# Mutational analysis of a minibinder against a response regulatory domain-containing protein

The target was a response regulatory domain-containing protein.

Target sequence: MSDLLSGMRILVLEDEVLIAMDVEQLCRDNGAADVVVARNLAEIDTDRAAMEFQAAIVDVMLDGTSTLDFARHIHERNVPFVFASGYTDLDEIFAAFPDIAVIGKPYSGSDLVEAGAAAAGRRPA

Starting binder sequence: SSRFERMRERFYYRQGPEFLAEEPGKEVFLESLRSLYRAGIVTREEVEELERLLDEERYEEAVDFMLEIYFKYRDKIWERHRRR

Predicted structure:
Amino acid sequence: MSDLLSGMRILVLEDEVLIAMDVEQLCRDNGAADVVVARNLAEIDTDRAAMEFQAAIVDVMLDGTSTLDFARHIHERNVPFVFASGYTDLDEIFAAFPDIAVIGKPYSGSDLVEAGAAAAGRRPA
Amino acid sequence: SSRFERMRERFYYRQGPEFLAEEPGKEVFLESLRSLYRAGIVTREEVEELERLLDEERYEEAVDFMLEIYFKYRDKIWERHRRR
Repeated sequence: MSDLLSGMRILVLEDEVLIAMDVEQLCRDNGAADVVVARNLAEIDTDRAAMEFQAAIVDVMLDGTSTLDFARHIHERNVPFVFASGYTDLDEIFAAFPDIAVIGKPYSGSDLVEAGAAAAGRRPA
Repeated sequence: SSRFERMRERFYYRQGPEFLAEEPGKEVFLESLRSLYRAGIVTREEVEELERLLDEERYEEAVDFMLEIYFKYRDKIWERHRRR
């Protein structure tokens, strides 16, 4: 495993606990200092997120709710992030976030770590 | 698997049993498995085993059990998640 996420505090928006456990371990295996999982948007304050996290992994749908408004707020605050998407309409994402990577579900551990590192400006982008 | 072993070690050392000792942690595990049961992925007996482990405060075994469920049903769990 790499250290591409070394020292980073990572926010993960994921409502399925088993997937979130796997994603957390992937981040930690690649050097993350801390991983915070949010299962719904009520658990997160966008101003606090901008202060605490070096990157976020944002599932486009979280517990039946779109995360695009949340993503807009953290994007405006320069929080690095990537989207994770299955069958979401990518045209809306590309129109609103042309500079943000989208990882297709199911994603490999290397896809996740590399995209998260690249979003944060780390070298093997 | 070595990934299973690394996930288990982290939960045991950091947050697994302590997470489950509080009611919100138990509810997260229970709702996940009950949702998988409603989806036809896990069996009723598997939900009941988790319930038993949590009722008996056997939290380390509950973490192990959830990880076993994940690796047993990984393809189906991801397939359902992808459709969301």

All structures and binding changes were computed rather than measured, and reflect a model's assessment of each variant's interface.

## 1. Arg3Met and Arg14Trp

In the binder's first helix, Arg3 formed a salt bridge with target Asp22, and Arg14 lay near the like-charged target Arg28. Mutating both was predicted to be neutral, so the starting design remained the incumbent. Met3 rested against target Gln25 and Trp14 against target Val37. Relief of repulsion may have offset the lost salt bridge.

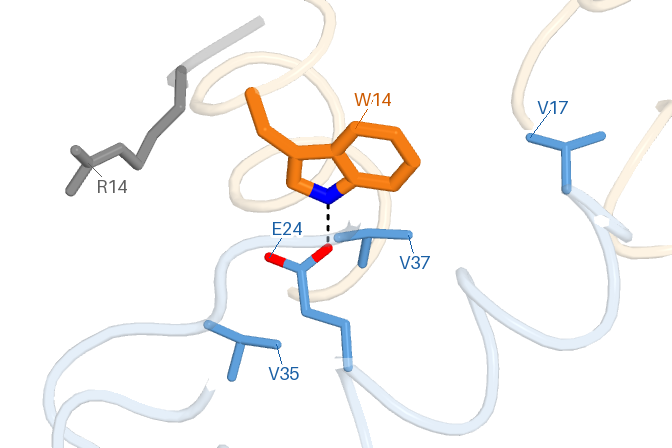
Arg14Trp, with the old binder superposed on the new pose, the old side chain gray, the new one orange and target Val17, Glu24, Val35 and Val37 blue. Throughout, dashed lines are the polar contacts of just the one model drawn; some don't hold up in repeat predictions, and the text doesn't count them.

## 2. His81Leu

His81, in the binder's fifth helix, hydrogen-bonded to target Glu14 and Lys105 and touched Ile19. With leucine there, predicted affinity fell, and the mutation was dropped. Leu81 still met target Ile19 and Lys105 but made neither hydrogen bond, suggesting that this charged neighborhood preferred a polar side chain.

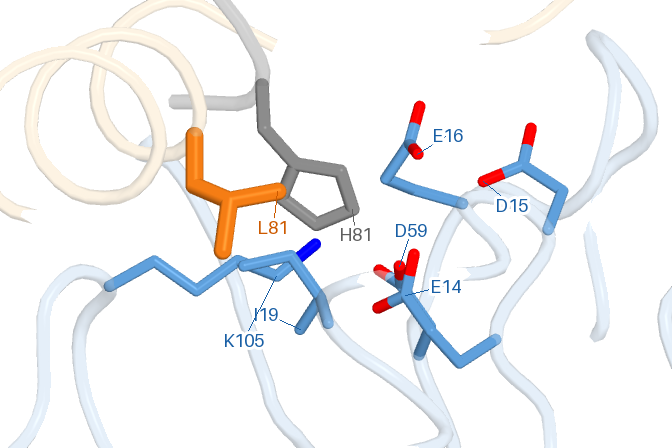
His81Leu beside target Glu14, Ile19 and Lys105.

## 3. Tyr70Arg

Binder Tyr70, also in the fifth helix, lay against target Leu18 and Asp22 and hydrogen-bonded to the latter. The arginine design ranked lower and was discarded. Arg70 kept both neighbors, formed a salt bridge with Asp22 and bonded to the backbone of target Met21. These polar interactions apparently could not replace an aromatic ring.

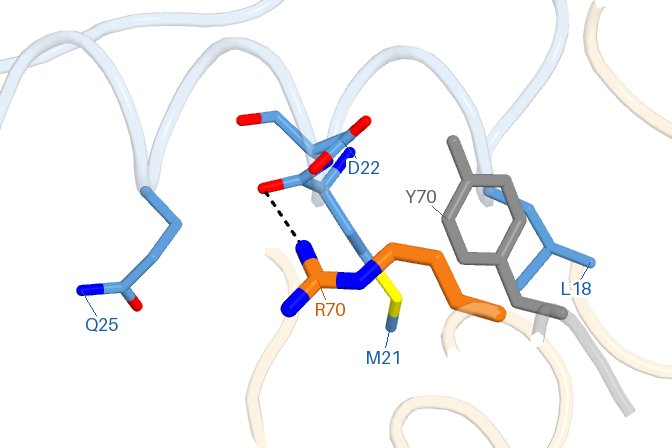
Tyr70Arg with target Leu18, Met21, Asp22 and Gln25.

## 4. Arg3Tyr

This mutation removed the salt bridge between binder Arg3 and target Asp22. The design ranked level with the incumbent and was not adopted. Tyr3 found no stable partner, while binder Ser32 gained contact with target Val17. The salt bridge therefore seemed dispensable.

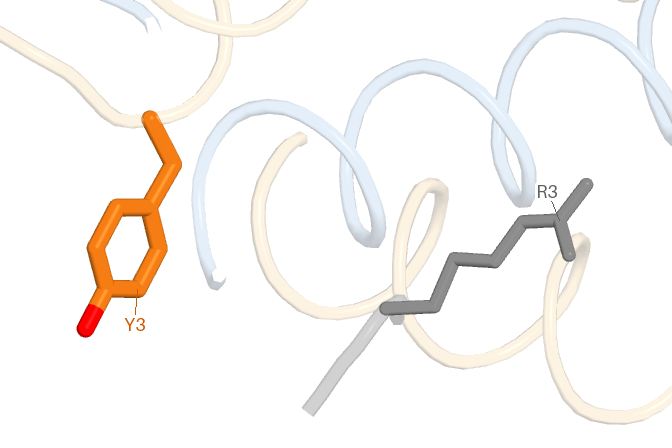
Arg3Tyr, with the old binder superposed on the new pose and no target residue near enough to draw.

## 5. Met7Gln and Tyr70Phe

Binder Met7, in the first helix, touched target Met21, Asp22 and Gln25, while Tyr70 offered its hydroxyl to Asp22. Predicted affinity was essentially unchanged, and the incumbent stayed. Gln7 made no persistent contact, whereas Phe70 lay against target Leu18, Ile19 and Asp22. The ring may matter more than the hydroxyl, although neither mutation was tested alone.

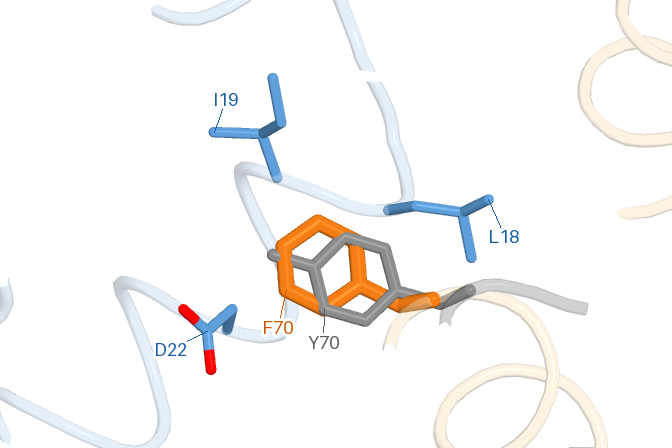
Tyr70Phe with target Leu18, Ile19 and Asp22.

## 6. His81Gln

Glutamine replaced binder His81, the hydrogen-bond partner of target Glu14 and Lys105. The mutation was predicted to be neutral and was not retained. Gln81 preserved the bond to Glu14 and the contact with target Ile19, which may explain why it was tolerated where leucine was not.

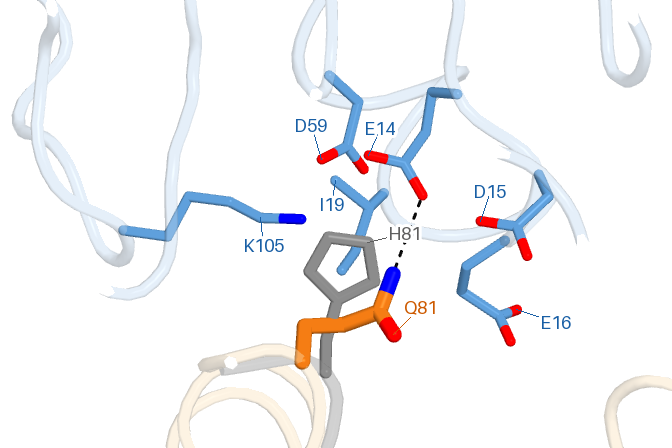
His81Gln near target Glu14, Ile19 and Lys105.

## 7. Val28Ile

Val28, in the binder's third helix, touched target Val17. The isoleucine design outperformed the incumbent in silico and replaced it. Ile28 kept that contact and also reached target Arg39, so its extra carbon probably filled space that valine left open.

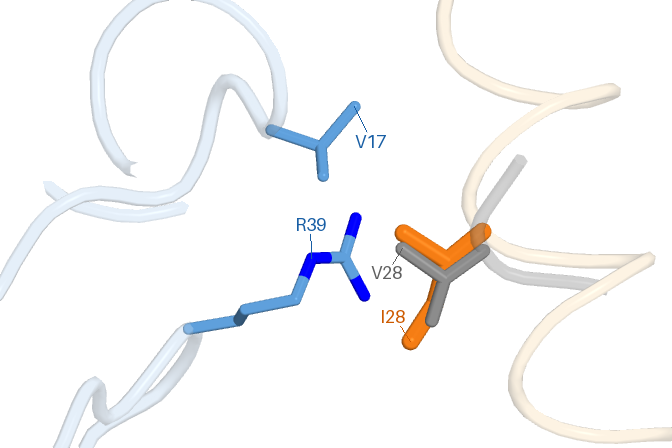
Val28Ile with target Val17 and Arg39.

## 8. Arg3Tyr and Gln15Tyr

Binder Arg3 paired with target Asp22 and touched Leu26, while the binder's loop residue Gln15 only grazed target Glu24. Predicted affinity rose with the two tyrosines, and both were carried forward.

Tyr3 hydrogen-bonded to the side chain and backbone of target Asp22 and lay along Gln25 and Asp29. Tyr15 covered target Val17 and Met21, as binder Phe29 and Leu67 lost their respective contacts there. Burial of this hydrophobic surface is a plausible cause. However, Arg3Tyr had been neutral only in an earlier background, so the gain could not be assigned to Tyr15 alone.

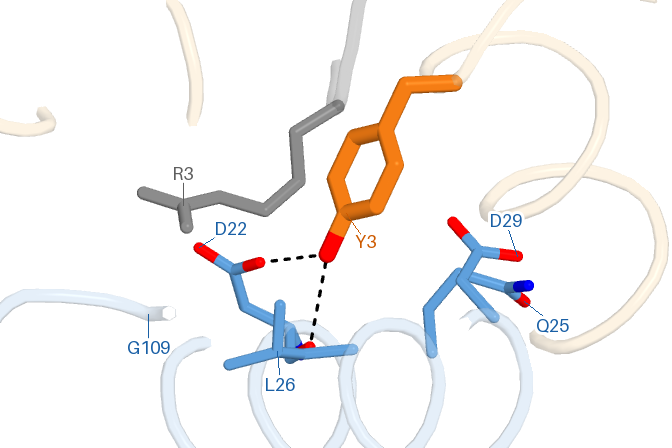
Arg3Tyr with target Asp22, Gln25, Leu26 and Asp29.

## 9. Arg10Pro

Arg10, in the binder's first helix, touched target Met21 and Arg28 and formed a salt bridge with Glu24. Proline gave a poorer predicted binder and was rejected. Pro10 merely brushed target Gln25. The lost contacts probably contributed, as may proline's inability to donate a helical backbone hydrogen bond.

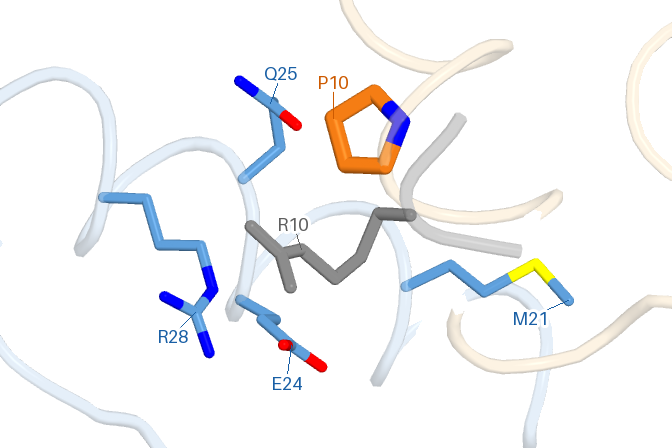
Arg10Pro with target Met21, Glu24, Gln25 and Arg28.

## 10. Tyr3Asn and Ile69Phe

Binder Tyr3 engaged target Asp22, Gln25 and Asp29, whereas Ile69, in the fifth helix, scarcely reached target Leu18. Predicted affinity fell sharply, and neither mutation was kept. Asn3 had no lasting contact, and Phe69 remained peripheral. Binder Arg6, Arg10 and Arg14 also lost contacts, suggesting a loosened first helix, though either mutation could have contributed.

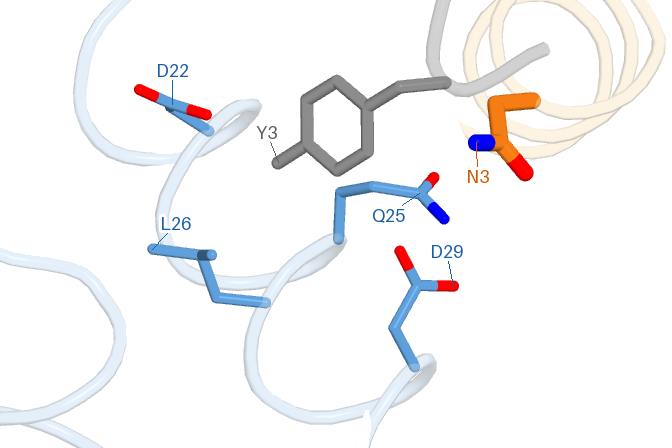
Tyr3Asn with target Asp22, Gln25, Leu26 and Asp29.

## 11. Met66Trp

Met66, in the binder's fifth helix, rested on target Leu18. Tryptophan was predicted to be strongly deleterious, leaving the incumbent in place. Trp66 touched both target Val17 and Leu18, but binder Ile28 lost target Arg39, and binder Arg14 lost its bond to the target Val35 backbone. The bulky ring may have displaced neighboring parts of the interface.

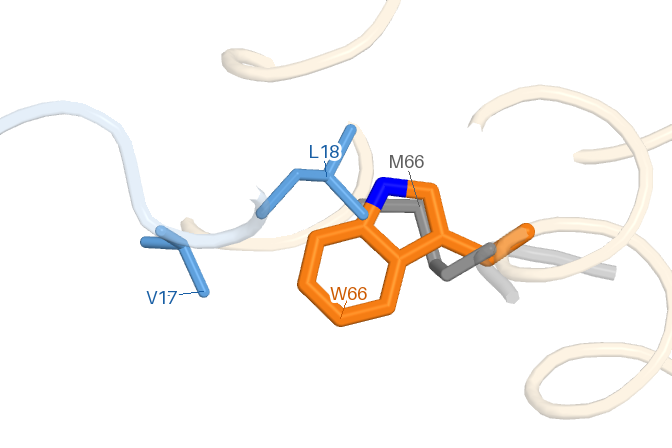
Met66Trp with target Val17 and Leu18.

## 12. Tyr3Gln and Trp78Leu

Binder Tyr3 was bonded to target Asp22, and Trp78, in the fifth helix, spanned target Ile19, Pro106 and Tyr107. The double mutant ranked far lower and was set aside. Gln3 only skimmed target Gln25 and Asp29, and Leu78 retained just Ile19. Both sites lost aromatic surface, a likely cause, but their shares could not be separated.

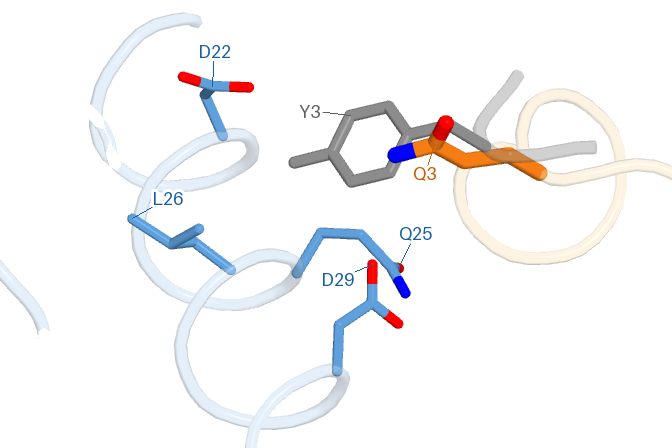
Tyr3Gln with target Asp22, Gln25, Leu26 and Asp29.

## 13. Tyr70Arg

Arginine again replaced binder Tyr70, which still contacted target Leu18 and Asp22. The design underperformed markedly in silico and was dropped. Arg70 paired with Asp22 and touched target Met21 but left Leu18. Binder Trp78 gained a hydrogen bond to Asp22 while binder Tyr3 lost its hold there, a rearrangement that may explain the larger penalty than in design 3.

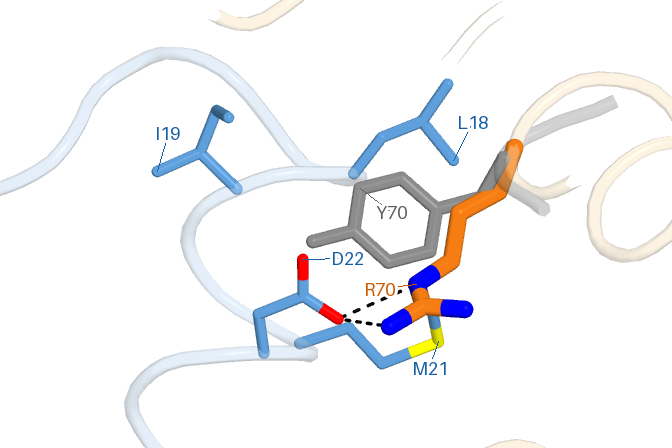
Tyr70Arg with target Leu18, Ile19, Met21 and Asp22.

## 14. Arg10Val and Arg14Lys

Both binder arginines touched target Met21 and formed salt bridges with Glu24, and Arg14 also bonded to the target Val35 backbone. The ranking hardly moved, so the incumbent stood. Val10 preserved the packing without a salt bridge, and Lys14 kept both polar interactions. Position 10 thus seemed not to require a charge, at least while position 14 supplied one.

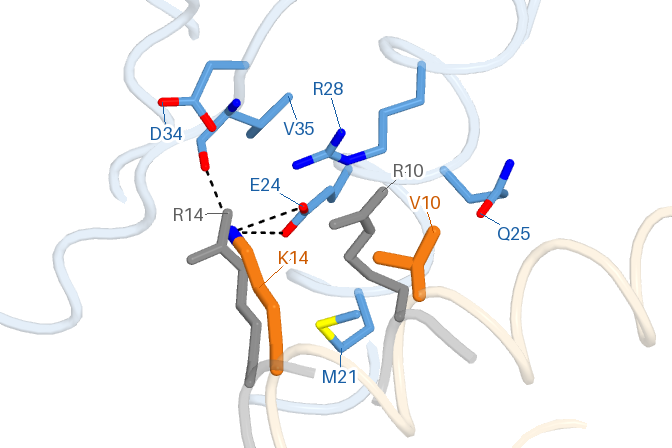
Arg10Val and Arg14Lys with target Met21, Glu24, Arg28 and Val35.

## 15. Arg6Lys and Phe11Tyr

In the binder's first helix, Arg6 touched target Gln25 and paired with Asp29, while Phe11 lay on target Leu18 and Met21. The result was a poorer predicted binder, which was not kept. Lys6 reproduced the arginine's contacts, but Tyr11 lost Leu18. A hydroxyl may suit this nonpolar patch badly, although an effect of the lysine was not excluded.

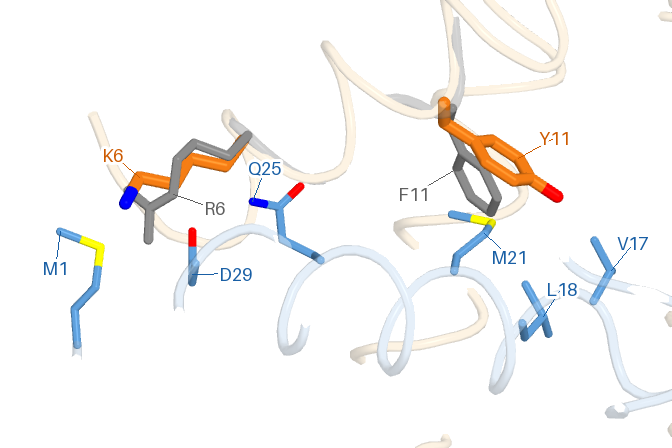
Arg6Lys and Phe11Tyr with target Leu18, Met21, Gln25 and Asp29.

## 16. Tyr70Lys

Lysine replaced the ring of binder Tyr70 beside target Leu18 and Asp22. Predicted affinity fell, and tyrosine was retained. Lys70 touched target Leu18 and Met21 and formed a salt bridge with Asp22, which binder Tyr3 again released. As with arginine, a flexible cation appeared to be an inadequate substitute for the ring.

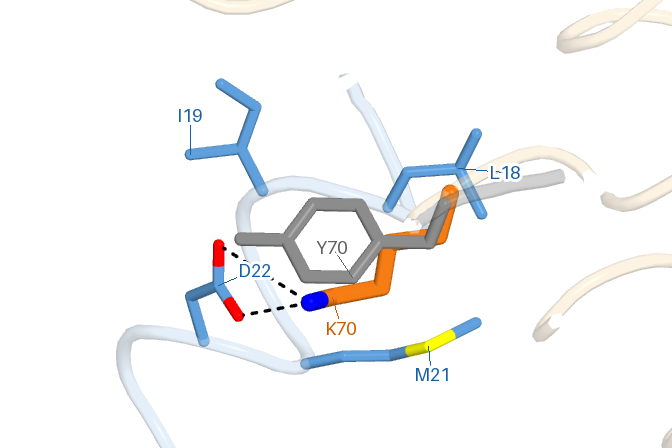
Tyr70Lys with target Leu18, Ile19, Met21 and Asp22.

## 17. His81Ser

In the incumbent, binder His81 hydrogen-bonded to target Glu14 and Asp59 and touched Ile19 and Lys105. Serine was predicted to be beneficial and was adopted. Ser81 hydrogen-bonded to Lys105, binder Arg82 gained a backbone-to-backbone bond with target Tyr87, and binder Arg83 settled against that tyrosine. A smaller residue that remained polar may have let the helix end approach this target loop.

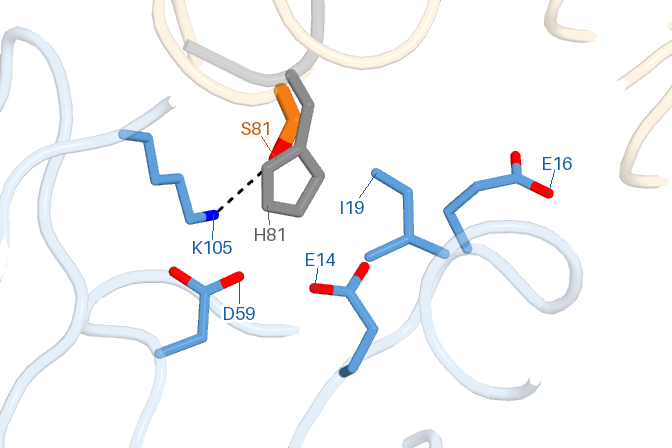
His81Ser with target Glu14, Ile19, Asp59 and Lys105.

## The final design and the target's preferences

Design 17 was the best overall. It carried Arg3Tyr, Gln15Tyr, Val28Ile and His81Ser and ranked far higher than the start, with a confidently predicted interface.

Final binder sequence: SSYFERMRERFYYRYGPEFLAEEPGKEIFLESLRSLYRAGIVTREEVEELERLLDEERYEEAVDFMLEIYFKYRDKIWERSRRR

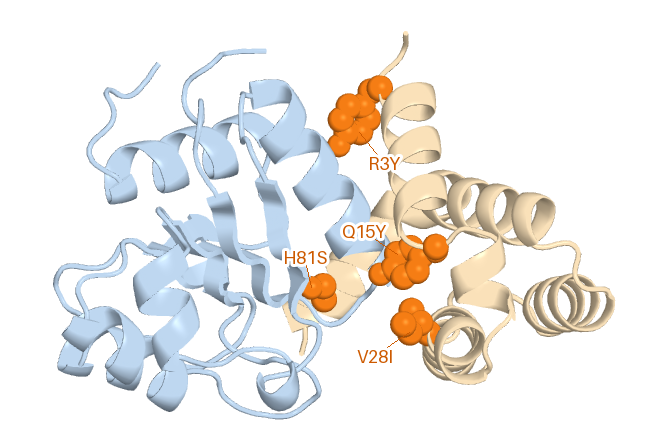
The final complex, with the target pale blue, the binder pale orange and side chains that differ from the start as orange spheres.

The predictions favored hydrophobic coverage of target Val17, Leu18, Ile19 and Met21, supplied by binder Phe11, Tyr15, Ile28, Met66, Tyr70 and Trp78. Single mutations supported isoleucine over valine at position 28, methionine over tryptophan at 66 and an aromatic ring over a cation at 70. Support for the aromatics at 3, 11, 15 and 78 came from paired mutations and was less certain.

Around this patch, the favored binder placed Tyr3 against target Asp22, cations at 6 and 14 opposite target Asp29 and Glu24, and a small polar residue at 81 beside target Lys105. The predictions argued against proline at binder position 10, tryptophan at 66, leucine at 81 and positive charge at 70, even when that charge made a new salt bridge.